Designing a nanobody against a DDE-type integrase/transposase/recombinase

The target, from an Actinomycetes DDE-type integrase/transposase/recombinase: MHDDPMQREFVTPAPNELWFSDITEHWTGEGKLYLCAVKDVFSNRIVDYSIDAQMTSSLAVSALNNAVLRRRDVAGCALHTDRGSPFRSRELQRALTGHRMTGSIGRDGA

The starting nanobody: QVQLQESGGGLVQAGGSLRLSCAASGNTDNIDLMGWYRQAPGKEREFVAAILYDGNPAYADSVKGRFTISRDNAKNTVYLQMNSLKPEDTAVYYCASIDGDYWGQGTQVTVSS

Predicted complex (target, then binder):
């Protein structure tokens, strides 16, 4: 059983301190739709999202950039993600650094 | 559990308009990201539009400028205004709670030429 950080008791005292991101897959016949959402742990609301037919690093970077544009003042915010490959990319790490954010990746149980 | 019920489908002439509605009921904690998909007979289900709880919409390229997604959070209802309809818009339209992975039963839209 994977340790799912979203199922843990995350509590923060203010918005934009800890964000969680996850990618979901929707089966639509012969095609797949990947949705990357960014949630704020403070409110448990989706901050913003991205959608693509391909599960690449750009999917995750687009969701992050959309969320940052929405909230603006995010310096010091941590982004917690699962172990999926779009979240381990250099592109995402560069985007996090550019927004003065930090990243963490959930435990790899597979 | 969320139940989604679509309404507003029907037959319309090319160039016409329809407005679809999707009412969410039950446990509505997982309806932050709502959307519309469509599927014509024998074809793949196609993303049409999505909207976040606070209004941030997204559209497939094939419907941009013609379709508008909106929502009324007090009624837990999502709308799809479809203008300038074309015969290729003919499909069963499904409402979805994208983040909760719930689907409605679908409503038929038929655009005659």
């Amino acid at each position: 059983m994977h340790d799912d950080p979203m199922q843990r008791e995350f509590v923060t005292p203010a918005p934009n301190e800890l964000w969680f991101s996850d990618i979901t897959e929707h089966w639509t016949g012969e095609g797949k739709l990947y949705l990357c959402a960014v949630k704020d742990v403070f409110s448990n609301r989706i901050v913003d999202y991205s959608i693509d037919a391909q599960m690449t690093s750009s999917l995750a970077v687009s969701a992050l950039n959309n969320a940052v544009l929405r909230r603006r003042d995010v310096a010091g915010c941590a982004l917690h993600t699962d172990r999926g490959s779009p979240f381990r990319s250099r592109e995402l790490q560069r985007a996090l650094t550019g927004h003065r954010m930090t990243g963490s990746i959930g435990r790899d149980g597979a | 559990q969320v139940q989604l019920q679509e309404s507003g489908g029907g037959l319309v002439q090319a160039g016409g308009s329809l407005r679809l509605s999707c009412a969410a009921s039950g446990n509505t904690d997982n309806i932050d990201l709502m959307g519309w998909y469509r599927q014509a007979p024998g074809k793949e289900r196609e993303f049409v539009a999505a909207i976040l709880y606070d209004g941030n919409p997204a559209y497939a390229d094939s419907v941009k400028g013609r379709f508008t997604i909106s929502r009324d959070n007090a009624k837990n209802t999502v709308y799809l205004q479809m203008n300038s309809l074309k015969p290729e818009d003919t499909a069963v339209y499904y409402c979805a709670s994208i983040d909760g992975d719930y689907w409605g039963q679908g409503t038929q839209v038929t655009v005659s030429s």

The site lies mainly on the target's strands. The binder's CDR1 meets target Leu35, Arg45, Ile46 and Tyr49, while CDR2 runs along the stretch from target Arg45 to Tyr49 and reaches Arg70 on a helix. CDR3 touches target His26 and Ile46, and framework Phe47 rests against target Leu33 and Ile51. Residues are numbered sequentially along each chain, not by an antibody scheme. All structures and binding effects described here are predicted, and none is measured.

What does L33W do in the binder's CDR1?

Prediction: The design comes out far behind the start. Binder Leu33 nestles against target Leu35 and Tyr49, whereas with tryptophan the nanobody has no reliable placement. Both residues are hydrophobic, so the bulky indole probably fails to fit.

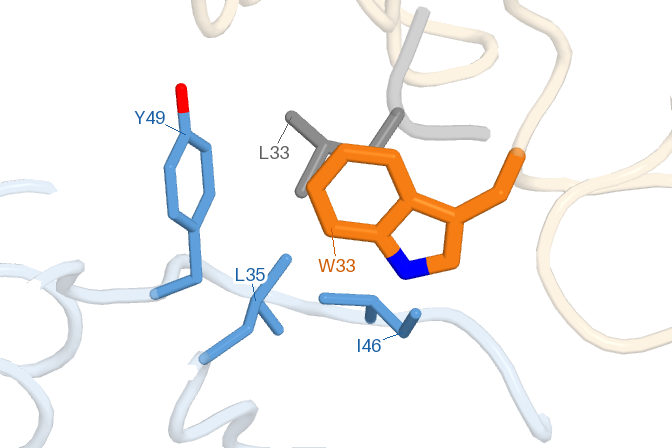
L33W beside target Leu35, Ile46 and Tyr49, with the old side chain gray, the new one orange and target residues blue. Throughout, dashed lines are the polar contacts of just the one model drawn; the text counts only contacts that most of the models share.

How does I98T fare in CDR3?

Prediction: It falls far behind the start. Binder Ile98 lies against target His26, and with threonine the binding arrangement becomes uncertain. Threonine keeps the branching but is shorter and more polar, which may make it a poorer surface for the histidine ring.

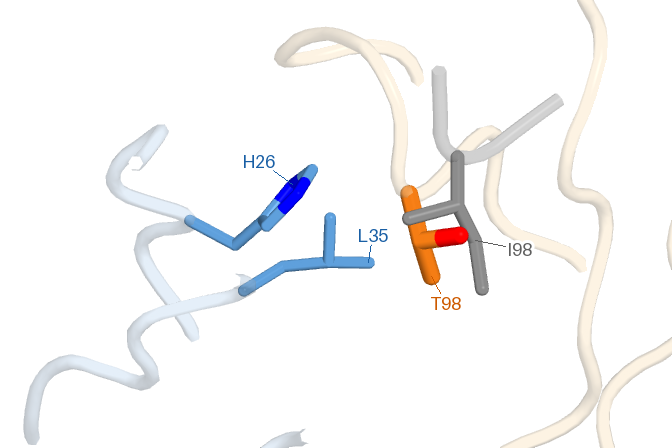
I98T with target His26 and Leu35.

What follows from A58T in CDR2?

Prediction: This design comes out behind the start. Binder Ala58 touches target Tyr49. Threonine keeps that contact and adds a hydrogen bond, and binder Leu52 now reaches the same tyrosine. These gains do not explain the setback, but they show that an added hydrogen bond need not improve a design.

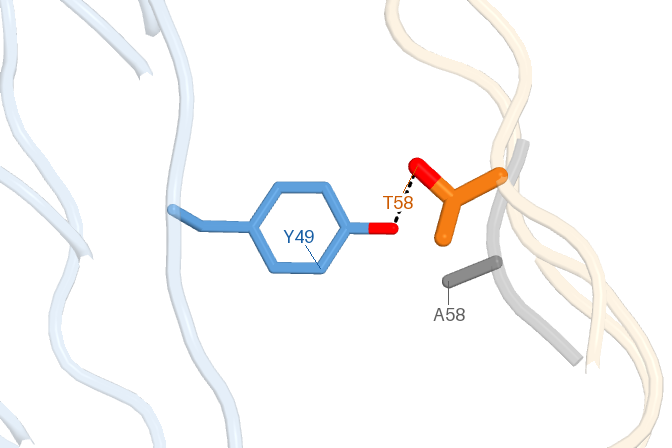
A58T with target Tyr49.

And N56T, in the same loop?

Prediction: The replacement puts the design behind the start. Binder Asn56 hydrogen-bonds to target Asp48 and leans on target Arg70. Threonine trades both for a backbone hydrogen bond to target Tyr49, suggesting that its shorter side chain cannot reach the partners the amide does.

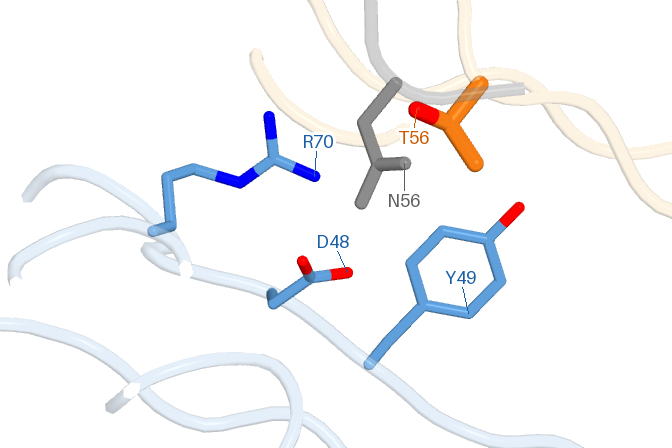
N56T with target Asp48, Tyr49 and Arg70.

Where does I98S leave the design?

Prediction: It comes out behind the start. Serine loses the contact with target His26 and makes a backbone hydrogen bond to target Thr24 as the nanobody shifts. Binder Leu52 gains target Tyr49 and binder Trp103 meets His26, but binder Asp32 loses its salt bridge to target Arg45, and binder Asp99 leaves target Ile46. The cost may therefore arise partly away from the replacement itself.

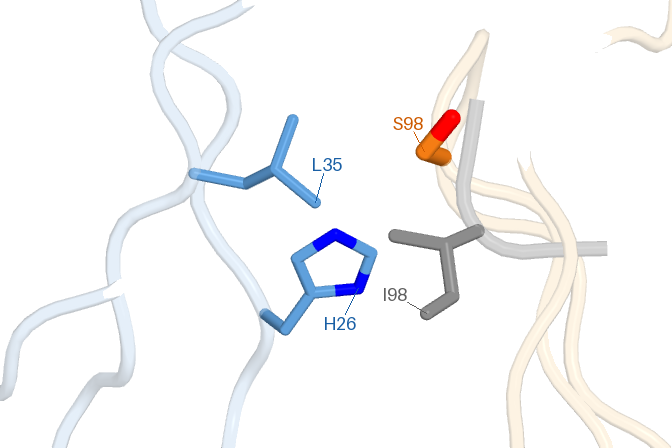
I98S with target His26 and Leu35.

What about I98K at that position?

Prediction: Lysine leaves the design far behind the start. Where isoleucine meets target His26, there is now no dependable model of the complex. Lysine offers a long hydrocarbon stem, but its charged tip may be costly to shield from water here.

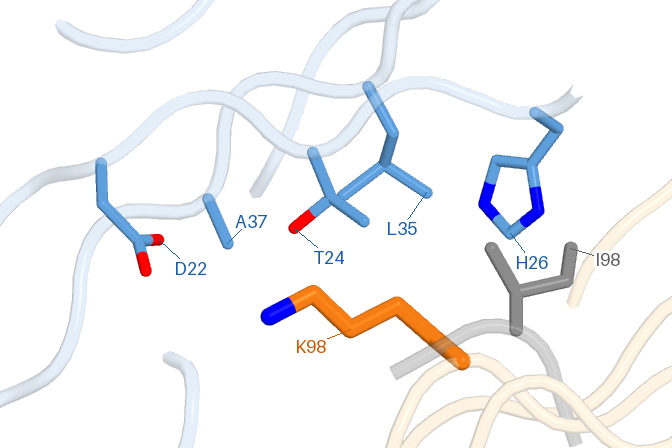
I98K with target Asp22, Thr24, His26, Leu35 and Ala37.

How does CDR2 respond to L52P?

Prediction: The design lands behind the start. Binder Leu52 sits against target Ile46, while proline touches target Tyr49 instead, and the hydrogen bond from binder Asn56 to target Asp48 disappears. Proline restricts the backbone, so it plausibly disturbs the loop as well as giving up a hydrophobic contact.

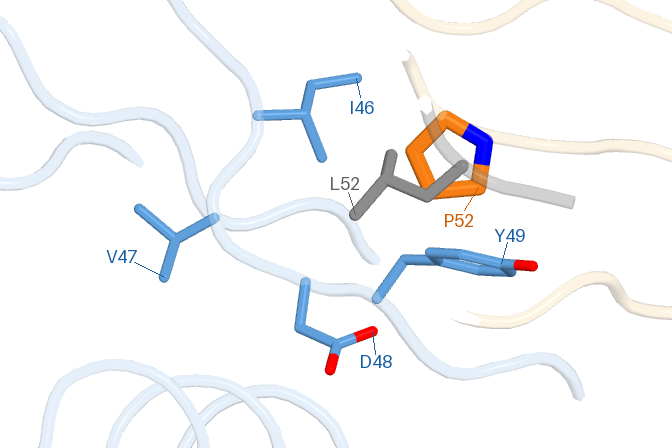
L52P with target Ile46, Val47, Asp48 and Tyr49.

What happens with L33N in CDR1?

Prediction: It comes out far behind the start. Leucine's fit against target Leu35 and Tyr49 gives way to an uncertain placement. A polar amide probably suits this oily patch poorly. Taken with the tryptophan result, this suggests that both size and hydrophobic character matter.

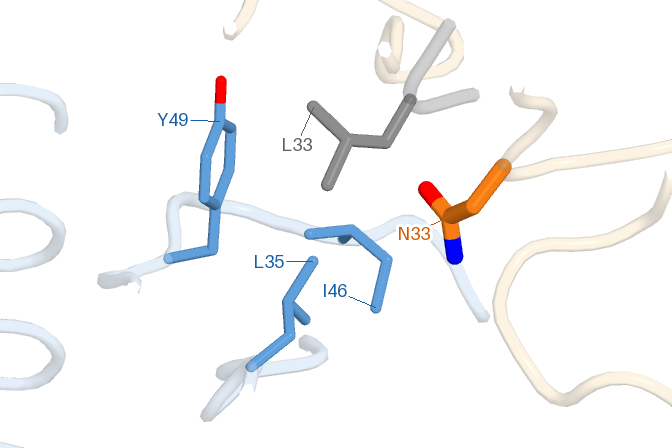
L33N with target Leu35, Ile46 and Tyr49.

How does I98M compare in CDR3?

Prediction: The design comes out about level with the start, and the replacement is not kept. Methionine rests on target His26 as isoleucine does. Unlike threonine, serine and lysine, it is both sizeable and nonpolar, which appears to be what this position needs.

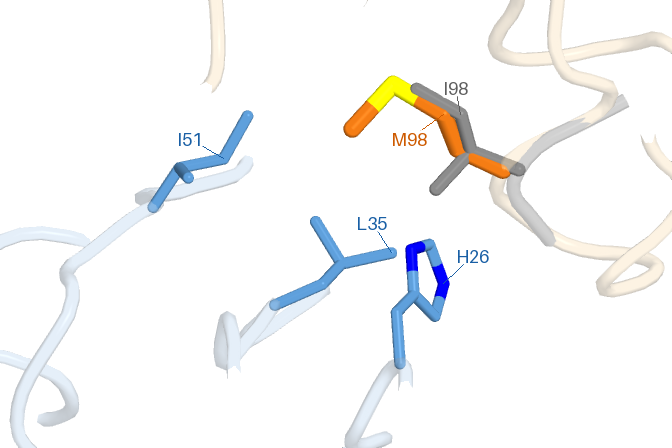
I98M with target His26, Leu35 and Ile51.

What does I51M do in the binder's CDR2?

Prediction: This one falls far behind the start. Binder Ile51 only grazes target Tyr49, yet methionine leaves the nanobody without a credible placement. So faint a contact does not explain the result, although the isoleucine might support the loop's own shape.

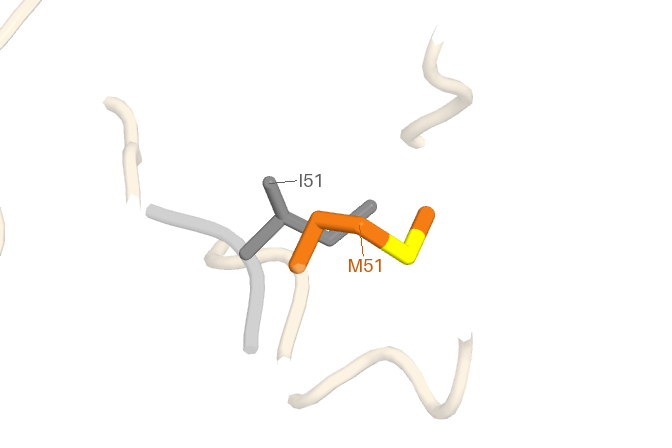
I51M in the binder, with no target residue near enough to draw.

What comes of N56H in CDR2?

Prediction: The design comes out ahead of the start and becomes the best design so far, so His56 is carried forward. Histidine keeps the hydrogen bond to target Asp48, lies against Asp48 and Tyr49, and adds a backbone hydrogen bond to that tyrosine. Its ring seems to supply both a polar partner and a broader contact surface.

The neighbors adjust too. Binder Asp54 takes over the contact with target Arg70, binder Leu52 gains target Tyr49, and binder Ala58 replaces binder Phe47 against target Ile51.

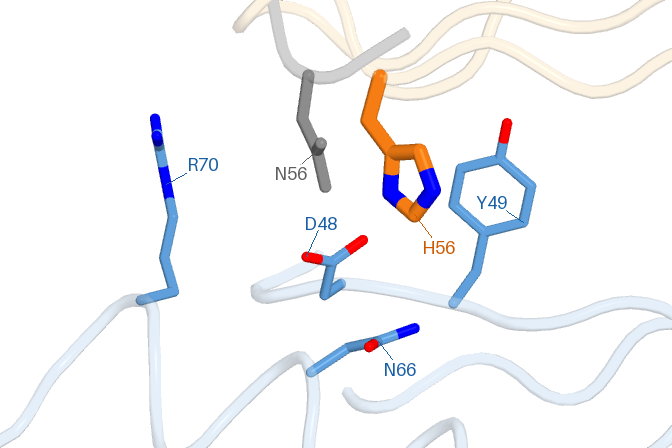
N56H with target Asp48, Tyr49, Asn66 and Arg70.

With His56 in place, how does L52D fare?

Prediction: It comes out far behind the best design so far. Binder Leu52 now spans target Ile46, Asp48 and Tyr49, and aspartate yields no trustworthy arrangement. The likely problem is that it removes hydrophobic surface while bringing a negative charge near target Asp48.

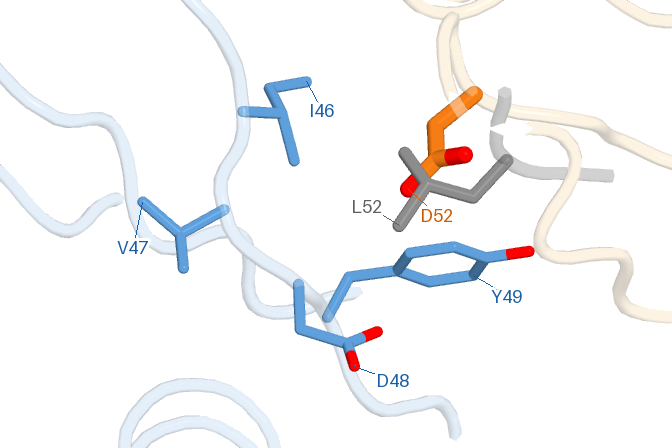
L52D with target Ile46, Val47, Asp48 and Tyr49.

What is the effect of D54N, also in CDR2?

Prediction: This design moves ahead of the best design so far and takes its place, carrying Asn54 forward with His56. Binder Asp54 forms a salt bridge with target Arg70 but also sits near the negative charge of target Asp48. Neutral asparagine gives up the salt bridge while staying against Arg70, and binder Phe47 regains target Ile51. Relief from repulsion apparently outweighs the lost attraction.

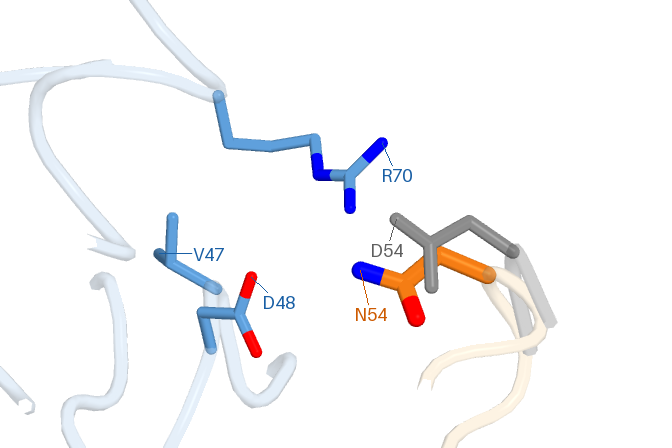
D54N with target Val47, Asp48 and Arg70.

What does I98G do to this design?

Prediction: Glycine puts it far behind the best design so far. Binder Ile98 by now only brushes target His26 and Leu35, and glycine makes no lasting contact. The nanobody shifts, binder Phe47 leaves target Thr28, and binder Tyr53 loses both its contact with target Arg45 and its hydrogen bond to the backbone of target Ile46. Isoleucine may help to shape CDR3 and seat the nanobody even when it touches little.

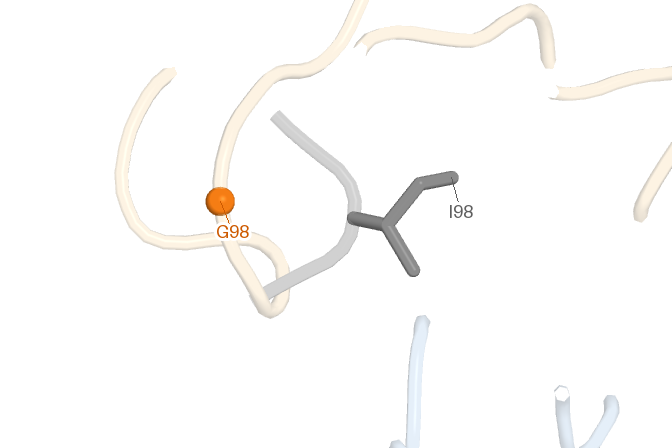
I98G, with the old binder laid onto the new pose and no target residue near enough to draw.

How does N54H turn out in CDR2?

Prediction: It runs about even with the best design so far, and Asn54 stays. Histidine only skims target Arg70, where asparagine makes fuller contact, and binder Tyr53 loses its hydrogen bond to the backbone of target Ile46. Avoiding a negative charge may matter more here than the exact shape.

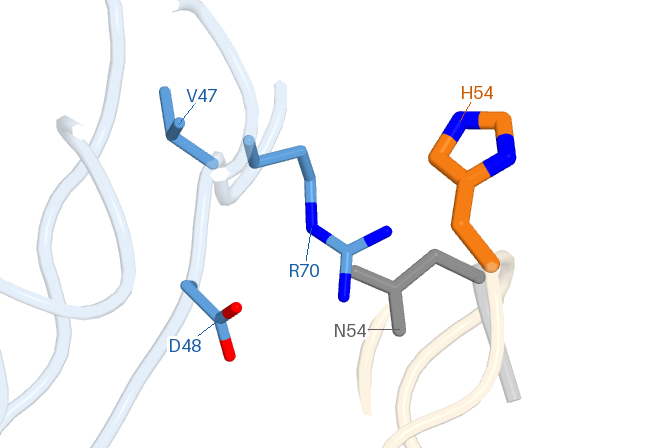
N54H with target Val47, Asp48 and Arg70.

What happens with H56N, now that Asn54 is present?

Prediction: The design comes out far behind the best design so far. Asparagine retains the hydrogen bonds to target Asp48 and Tyr49 and still touches the tyrosine, but it lacks histidine's close fit against Asp48. This supports a role for the ring, though so modest a contact change does not fully explain so large a drop.

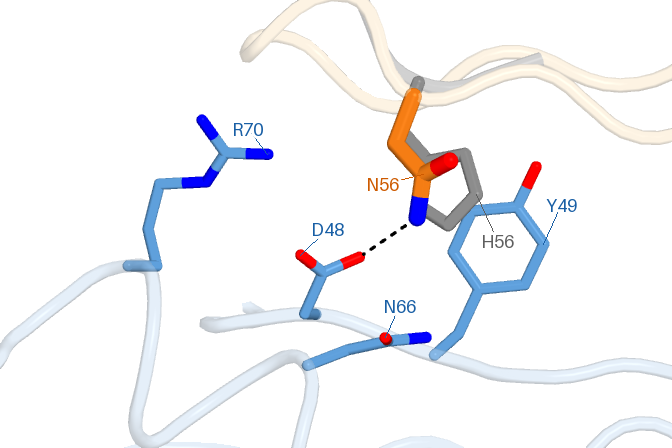
H56N with target Asp48, Tyr49, Asn66 and Arg70.

What does D29S do in CDR1?

Prediction: The result is about level with the best design so far, and serine is not adopted. Binder Asp29 has no consistent target contact, and serine just grazes target Arg45. Binder Tyr53 loses its hydrogen bond to the backbone of target Ile46 with little apparent net cost. Position 29 seems peripheral.

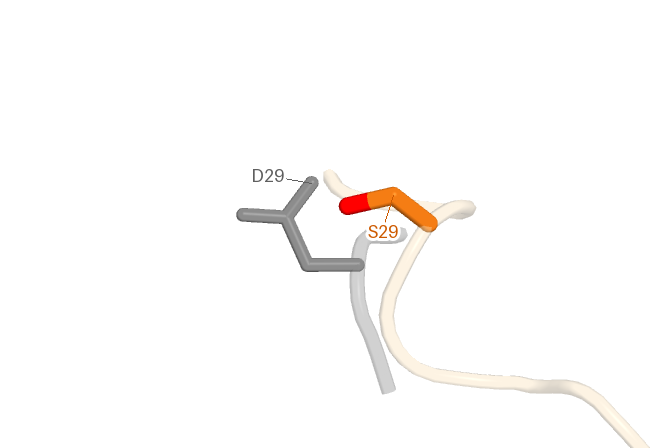
D29S, with no target residue near enough to draw.

The best design overall carries N56H and D54N. It comes out far ahead of the start in the prediction, and its interface is modelled with confidence.

Its sequence: QVQLQESGGGLVQAGGSLRLSCAASGNTDNIDLMGWYRQAPGKEREFVAAILYNGHPAYADSVKGRFTISRDNAKNTVYLQMNSLKPEDTAVYYCASIDGDYWGQGTQVTVSS

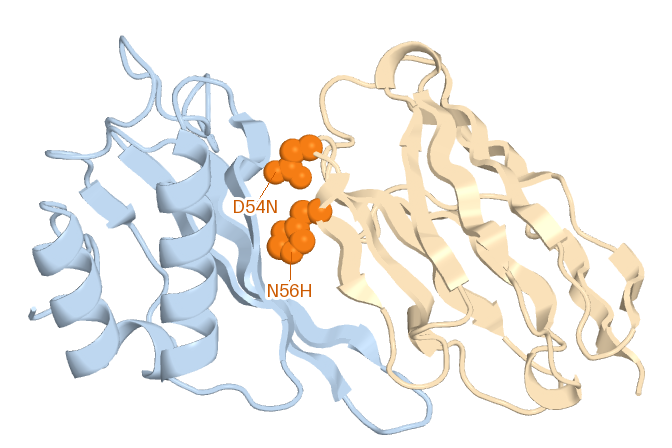
The whole final complex, with the target pale blue, the binder pale orange and the changed side chains, Asn54 and His56, as orange spheres.

What, then, does this target want from a binder? The predictions favor a CDR2 fitted closely along the target strand from Arg45 to Tyr49. That means leucine at binder position 52, a neutral residue such as asparagine or histidine at 54 near target Asp48 and Arg70, and histidine at 56 to hydrogen-bond to and lie against Asp48. Alanine is preferred to threonine at binder position 58. They also favor leucine at binder position 33 against target Leu35 and Tyr49, isoleucine at binder position 51, and a sizeable nonpolar residue, isoleucine or methionine, at 98.

Other contacts complete the modelled interface, though no replacement tests them. Binder Asp32 and Tyr53 engage target Arg45 and the backbone of Ile46, and binder Pro57 makes a backbone hydrogen bond to target Tyr49. In the framework, binder Tyr37, Glu46, Phe47 and Ala60 cover the target from His26 to Gly29.

The predictions disfavor a very bulky or polar residue at binder position 33, methionine at 51, proline at 52, negative charge at 52 or 54, smaller side chains at 56, and small, polar or charged ones at 98.